# Side-chain changes in a minibinder against HisH

The starting design is an 89-residue helical minibinder that lays its second and third helices across a loop-rich surface of imidazole glycerol phosphate synthase subunit HisH from Exiguobacterium sibiricum. All structures and binding effects described here are computed, not measured.

Target sequence: MIAIVDYGVGNIANIERALKELGEAVIVTSDLELLGQAEALVLPGVGAYAPAMARLEETGLIEFLQEQATKKPFLGICLGMQLLFESSDEDGQTEGLGILPGTVEKLPSDVRLPHMGWHQLKNHGEAVYFVHSYGAVCDPDWIVDSVEYGRLVPAIVQKDLVTGMQFHPEKSGEVGLKLLKEWRETTCNSTQQSI

Starting design: MSLREMLLDLFRRIGISEEEIARRGDFFFAGLQKFLKDIEDNPGVENVGDLSEEEFMEYISAFAYVSFEPQHEEAFKEVMRGYRRQLRQ

Here is the predicted structure of the unmutated complex.
Amino acid sequence: MIAIVDYGVGNIANIERALKELGEAVIVTSDLELLGQAEALVLPGVGAYAPAMARLEETGLIEFLQEQATKKPFLGICLGMQLLFESSDEDGQTEGLGILPGTVEKLPSDVRLPHMGWHQLKNHGEAVYFVHSYGAVCDPDWIVDSVEYGRLVPAIVQKDLVTGMQFHPEKSGEVGLKLLKEWRETTCNSTQQSI
Amino acid sequence: MSLREMLLDLFRRIGISEEEIARRGDFFFAGLQKFLKDIEDNPGVENVGDLSEEEFMEYISAFAYVSFEPQHEEAFKEVMRGYRRQLRQ
């Protein structure tokens, strides 16, 4: 069972539908006990960084998610990926979950913002759907895939049990479903090997 | 009626569930304001209210994760007229 963390943001329905299409049992919850029983967690999000962090704090999720990310597969999507990092320069300087080393910064001012549309992943070679104005700055060793938009923009990051996708796999058609399936297959194998 | 209220009403009219409507509160609209500000800061844009209806609809569709079918186009144009009217005051 995969649990989608419900901290009061939209677009959960599309993510839930995409995972169910892959054959996964899915629950949407903010209940810590149910989140703790899940095999994997998905942190969604759209909107602004600081209000999202405030909402996670109000719902009592910050320390719980930090702990859970060391125990089971954890996927952050779009804003949810950004929240995994230590901070964002959105609204000055806002602390994130600090699950992944690195920061989130506004994309270069010499490109049009937001970065919106279908763009080809450098390594995977197929296009996925982006809509964001901020992107991660992190150790290249954790960048599984990227796009070029004013700078190199991490599109998929992976460290230990934690994965981030800057695009929206739930809006990226068959390619998005394939990438979600690969995430599940990869994390399942890694979990078994650690036992 | 504010842009927020007009957009929420539009989302209901195009079939977005009440559960998803409830998730479009202060955090969603704070993000929308920043999204529109980024668009205004692009070269050749002075005010998002002056964008074509097609451009604004595309941006709202992208940010809100909704699709506007042809039968919803007139409802969206009503929202745009209201929004532009408020910006001109």

On binder helix 2, Arg23, Lys34 and Asp38 form salt bridges with the target, while Phe27 rests on target Pro51. On helix 3, Glu58, Tyr59 and Ala62 gather around target Met116, and Tyr65 hydrogen-bonds to target His168.

Trial 1. F27Y+Y65F is predicted to strengthen binding over the start. Binder Tyr27 stays on target Pro51, adds Val9 and Ala52, and hydrogen-bonds to the Val46 backbone. Binder Phe65 gives up the hydrogen bond to target His168 but remains against it and Lys171. Either change could supply the gain, and both enter the running best.

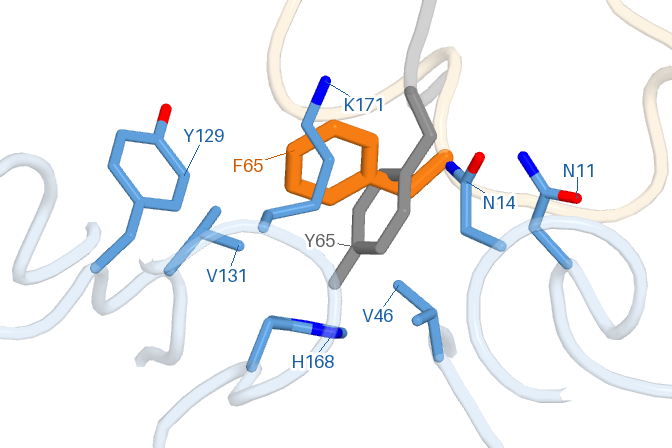
Y65F among target Asn11, Val131, His168 and Lys171, with the old side chain gray, the new one orange and target residues blue. The close-ups each come from a single predicted structure, whose polar contacts are dashed; the text goes by what most predictions agree on, which may be fewer bonds.

Trial 2. R4E+K34H is predicted to weaken binding greatly and is discarded. Binder Lys34 forms salt bridges with target Glu90 and Asp91, whereas the shorter, mostly neutral histidine makes only a hydrogen bond to Asp91, and the binder shifts. Lost charge pairing is a likely cause, although binder position 4, with no stable target contact, could act indirectly.

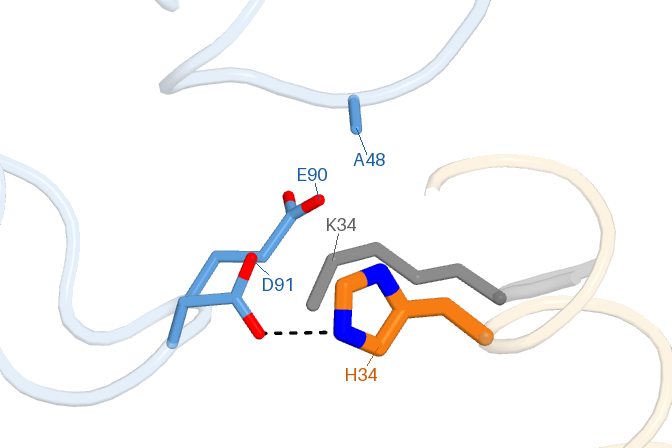
K34H with target Ala48, Glu90 and Asp91.

Trial 3. Y27F+V79A is predicted to weaken binding, so the running best stands. Without its hydroxyl, binder residue 27 loses the bond to target Val46 and lies against Pro51 and Arg55 in an altered pose. Binder position 79 makes no lasting target contact, but shrinking it may disturb the binder's own packing.

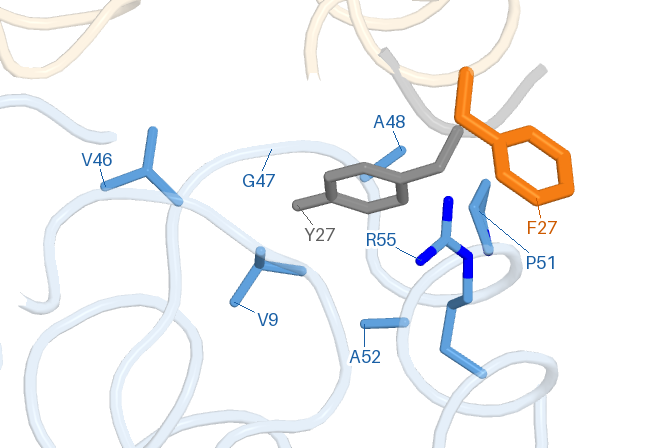
Y27F with target Val9, Val46, Pro51 and Arg55.

Trial 4. N42Y+E54D is predicted to weaken binding severely and is dropped. In the running best, binder Asn42 touches target Arg112 and hydrogen-bonds to the Leu113 backbone, while binder Glu54 has no consistent partner. A bulky ring may fit poorly there, but the variant cannot be placed reliably, so its contacts offer no explanation.

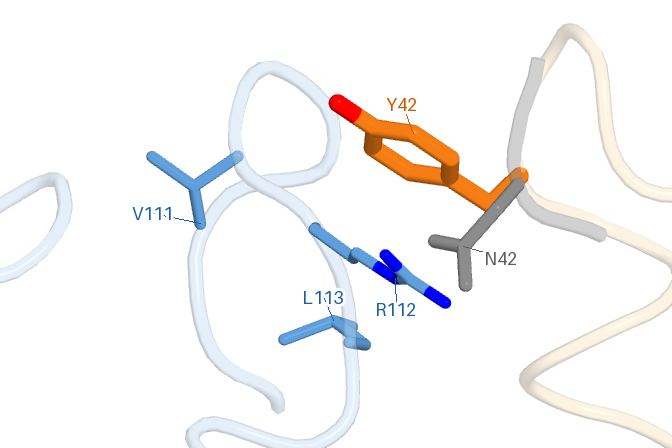
N42Y with target Val111, Arg112 and Leu113.

Trial 5. A62F+F65Q is predicted to weaken binding greatly and is not kept. Binder residue 62 leaves target Met116 and takes over His168 and Lys171, former partners of binder Phe65, while Gln65 contacts only target Asn11. The binder moves, and its Tyr27 loses the bond to target Val46. Relocating the ring along helix 3 may thus unseat helix 2 as well.

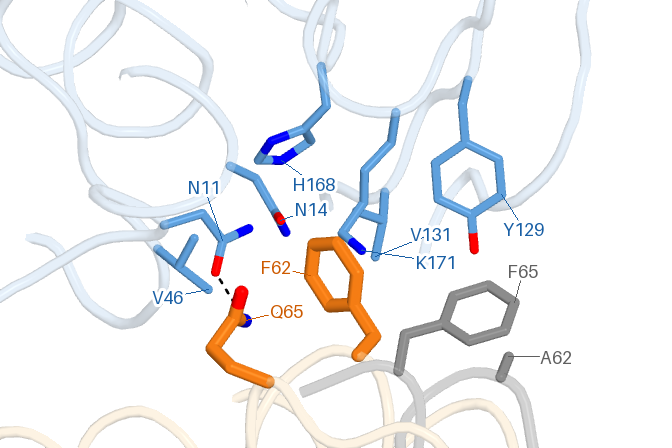
A62F+F65Q with target Asn11, Tyr129, Val131, His168 and Lys171, the old binder superimposed on the new pose.

Trial 6. G31E+Y59E is predicted to weaken binding sharply and is set aside. Binder Gly31 grazes target Gly47 and Ala48, and binder Tyr59 covers target Pro114 and Met116 while hydrogen-bonding to Arg112. The variant has no dependable modelled position, so it is only an inference that glutamate crowds the first site or puts charge against the nonpolar second one.

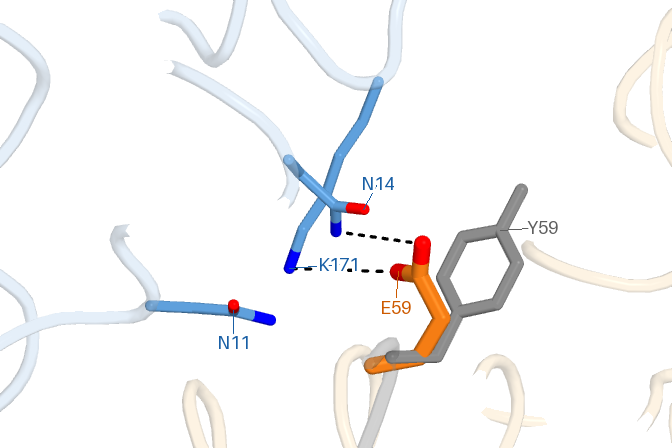
Y59E with target Asn11, Asn14 and Lys171, the old binder superimposed on the new pose.

Trial 7. R23Y+R24W is predicted to strengthen binding greatly and becomes the running best. Binder residue 23 keeps its backbone bond to target Arg55 and now also lies against Asp6 and Gly8, hydrogen-bonding to the Gly8 backbone. Binder Trp24 settles on the same glycine, which arginine only brushed. Fuller coverage of this loop plausibly helps, since glycine leaves its backbone accessible, but the two contributions are not separated.

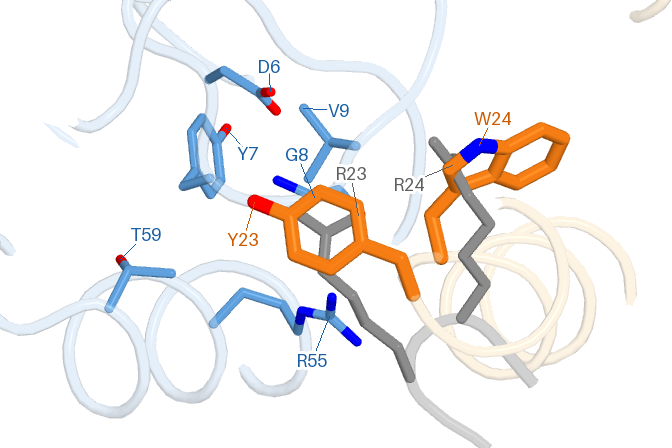
R23Y+R24W with target Asp6, Tyr7, Gly8 and Arg55.

Trial 8. Y27F+N42H leaves predicted binding about the same and is not adopted. Binder Phe27 loses the hydrogen bond to target Val46 but keeps its packing and adds Gly47 and Leu79. Binder His42 retains target Arg112 and loses Leu113. Neither lost hydrogen bond appears essential in this setting, perhaps because the ring at 27 stays well seated.

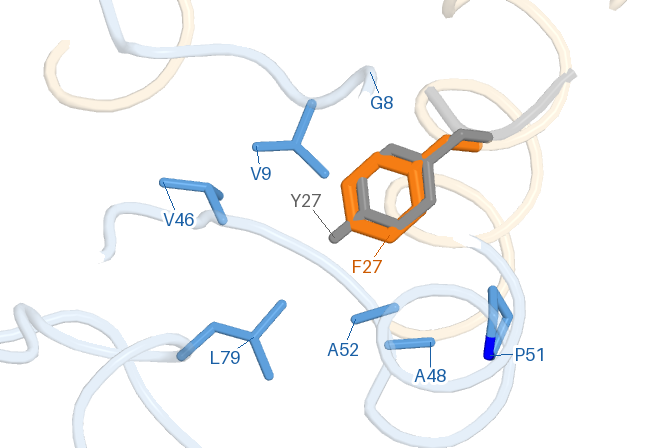
Y27F with target Val9, Val46, Pro51, Ala52 and Leu79.

Trial 9. With Y23R+V66I, predicted binding is essentially unchanged, and the running best stays. Binder Arg23 exchanges the tyrosine's contacts at target Asp6 and Gly8 for a salt bridge to Asp6, possibly an even trade. Binder Ile66 meets target Tyr129, Val131 and His168, just as the similarly branched valine does.

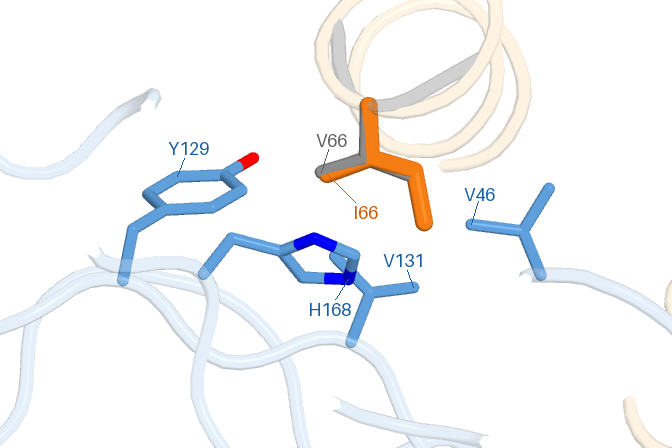
V66I with target Val46, Tyr129, Val131 and His168.

Trial 10. Y59M+F65Y makes little difference to predicted binding and is not carried forward. Binder Met59 loses the hydrogen bond to target Arg112 but still covers Pro114 and Met116, suggesting that nonpolar contact matters most here. Binder Tyr65 keeps the ring against target Tyr129 and Lys171 and adds a hydrogen bond to the Lys171 backbone.

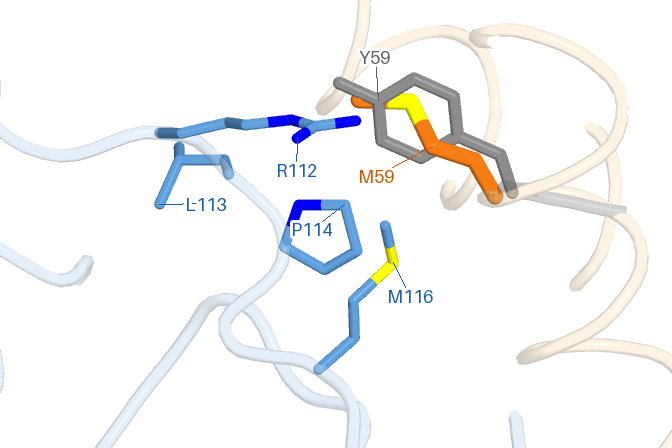
Y59M with target Arg112, Pro114 and Met116.

Trial 11. F65L+V66A is predicted to weaken binding and is rejected. Binder Leu65 keeps the partners of phenylalanine, but Ala66 no longer reaches target Tyr129 or Val131, though its backbone gains a bond to Asn11. Thinner hydrophobic cover from the two smaller side chains is a reasonable explanation.

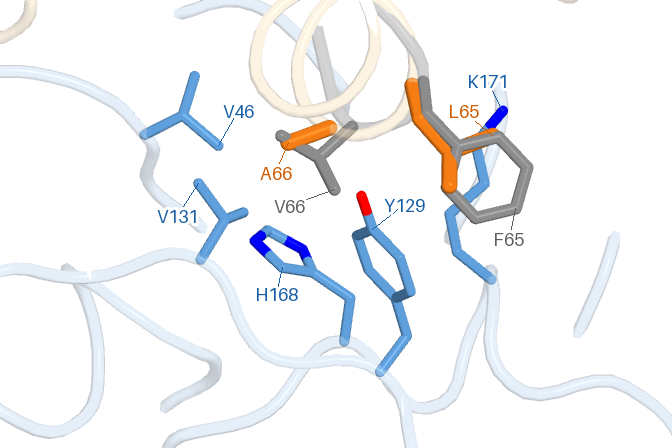
F65L+V66A with target Tyr129, Val131, His168 and Lys171.

Trial 12. Y23Q+L51W is predicted to weaken binding, leaving the running best in place. Binder Gln23 keeps only its backbone bond to target Arg55, and binder Trp51 makes just a glancing contact with target Arg112. Glutamine offers the target's Asp6 loop neither a ring nor a positive charge, which may account for the loss, though Trp51 could contribute.

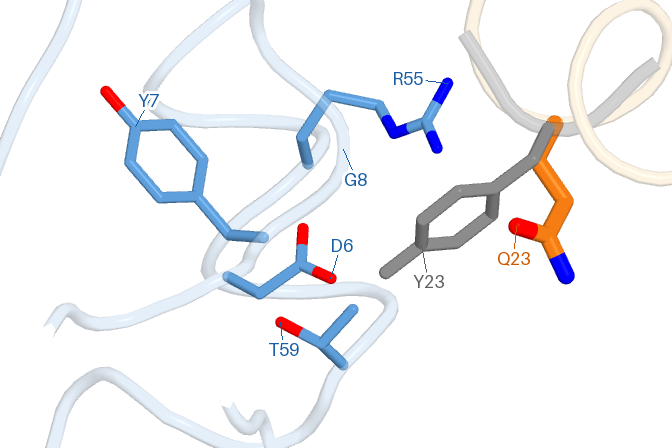
Y23Q with target Asp6, Gly8 and Arg55.

Trial 13. W24R+S61G is predicted to strengthen binding slightly, and both changes join the running best. Binder Arg24 keeps the contact with target Gly8 and adds a salt bridge to Asp6. Binder Tyr23 gains packing against target Tyr7 and Arg55 but loses its bond to Gly8. The new charge pair may explain the small gain, although binder position 61, without steady target contact before or after, could act indirectly.

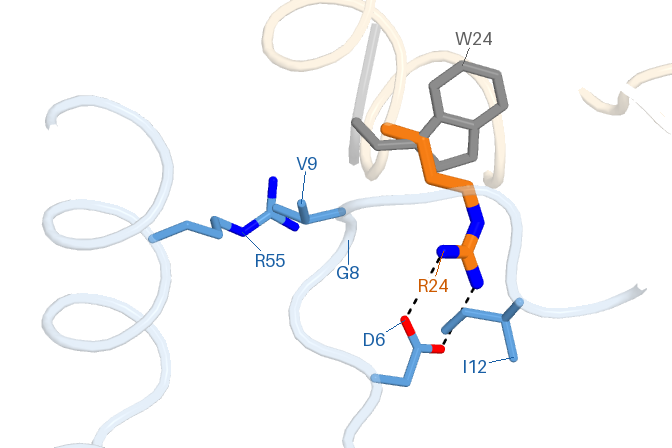
W24R with target Asp6, Gly8 and Arg55.

Trial 14. D38S+V66N is predicted to weaken binding and is not retained. Binder Ser38 preserves the hydrogen bond to target Ser133 but removes a negative charge. Binder Asn66 hydrogen-bonds to target His168 and loses Tyr129. A polar amide may suit this largely nonpolar patch poorly, though either change could be responsible.

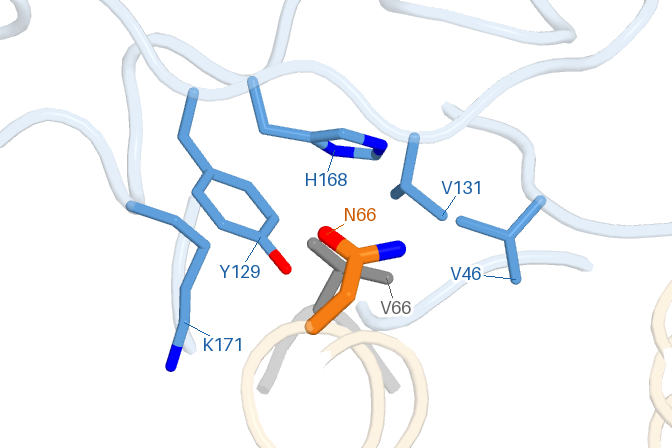
V66N with target Tyr129, Val131 and His168.

The best design overall comes from trial 13. It differs from the start by R23Y+F27Y+S61G+Y65F and is predicted to bind far more strongly, through a confidently modelled interface.

Final design: MSLREMLLDLFRRIGISEEEIAYRGDYFFAGLQKFLKDIEDNPGVENVGDLSEEEFMEYIGAFAFVSFEPQHEEAFKEVMRGYRRQLRQ

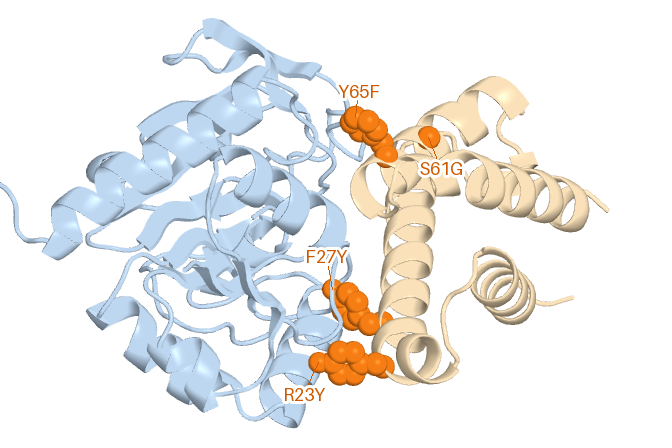
The final complex, with the target pale blue, the binder pale orange and side chains that differ from the start as orange spheres.

Because the changes come in pairs, preferences at single positions are inferred. On binder helix 2, the predictions favor an aromatic ring at 27, seated among target Val9, Val46, Pro51 and Ala52. They also favor a ring paired with an arginine, or two rings, at binder positions 23 and 24 to engage target Asp6 and Gly8. Binder Lys34 is best kept near target Glu90, and binder Asp38 near target Ser133.

On helix 3, the predictions favor tyrosine or methionine at 59 and a small residue at 62, both against target Met116. An aromatic ring at binder position 65 and valine or isoleucine at 66 suit target Tyr129, Val131, His168 and Lys171. Binder changes to avoid, each part of a pair with weaker predicted binding, are glutamine at 23 or 65, glutamate at 31 or 59, histidine at 34, tyrosine at 42, phenylalanine at 62, and a small or polar side chain at 66.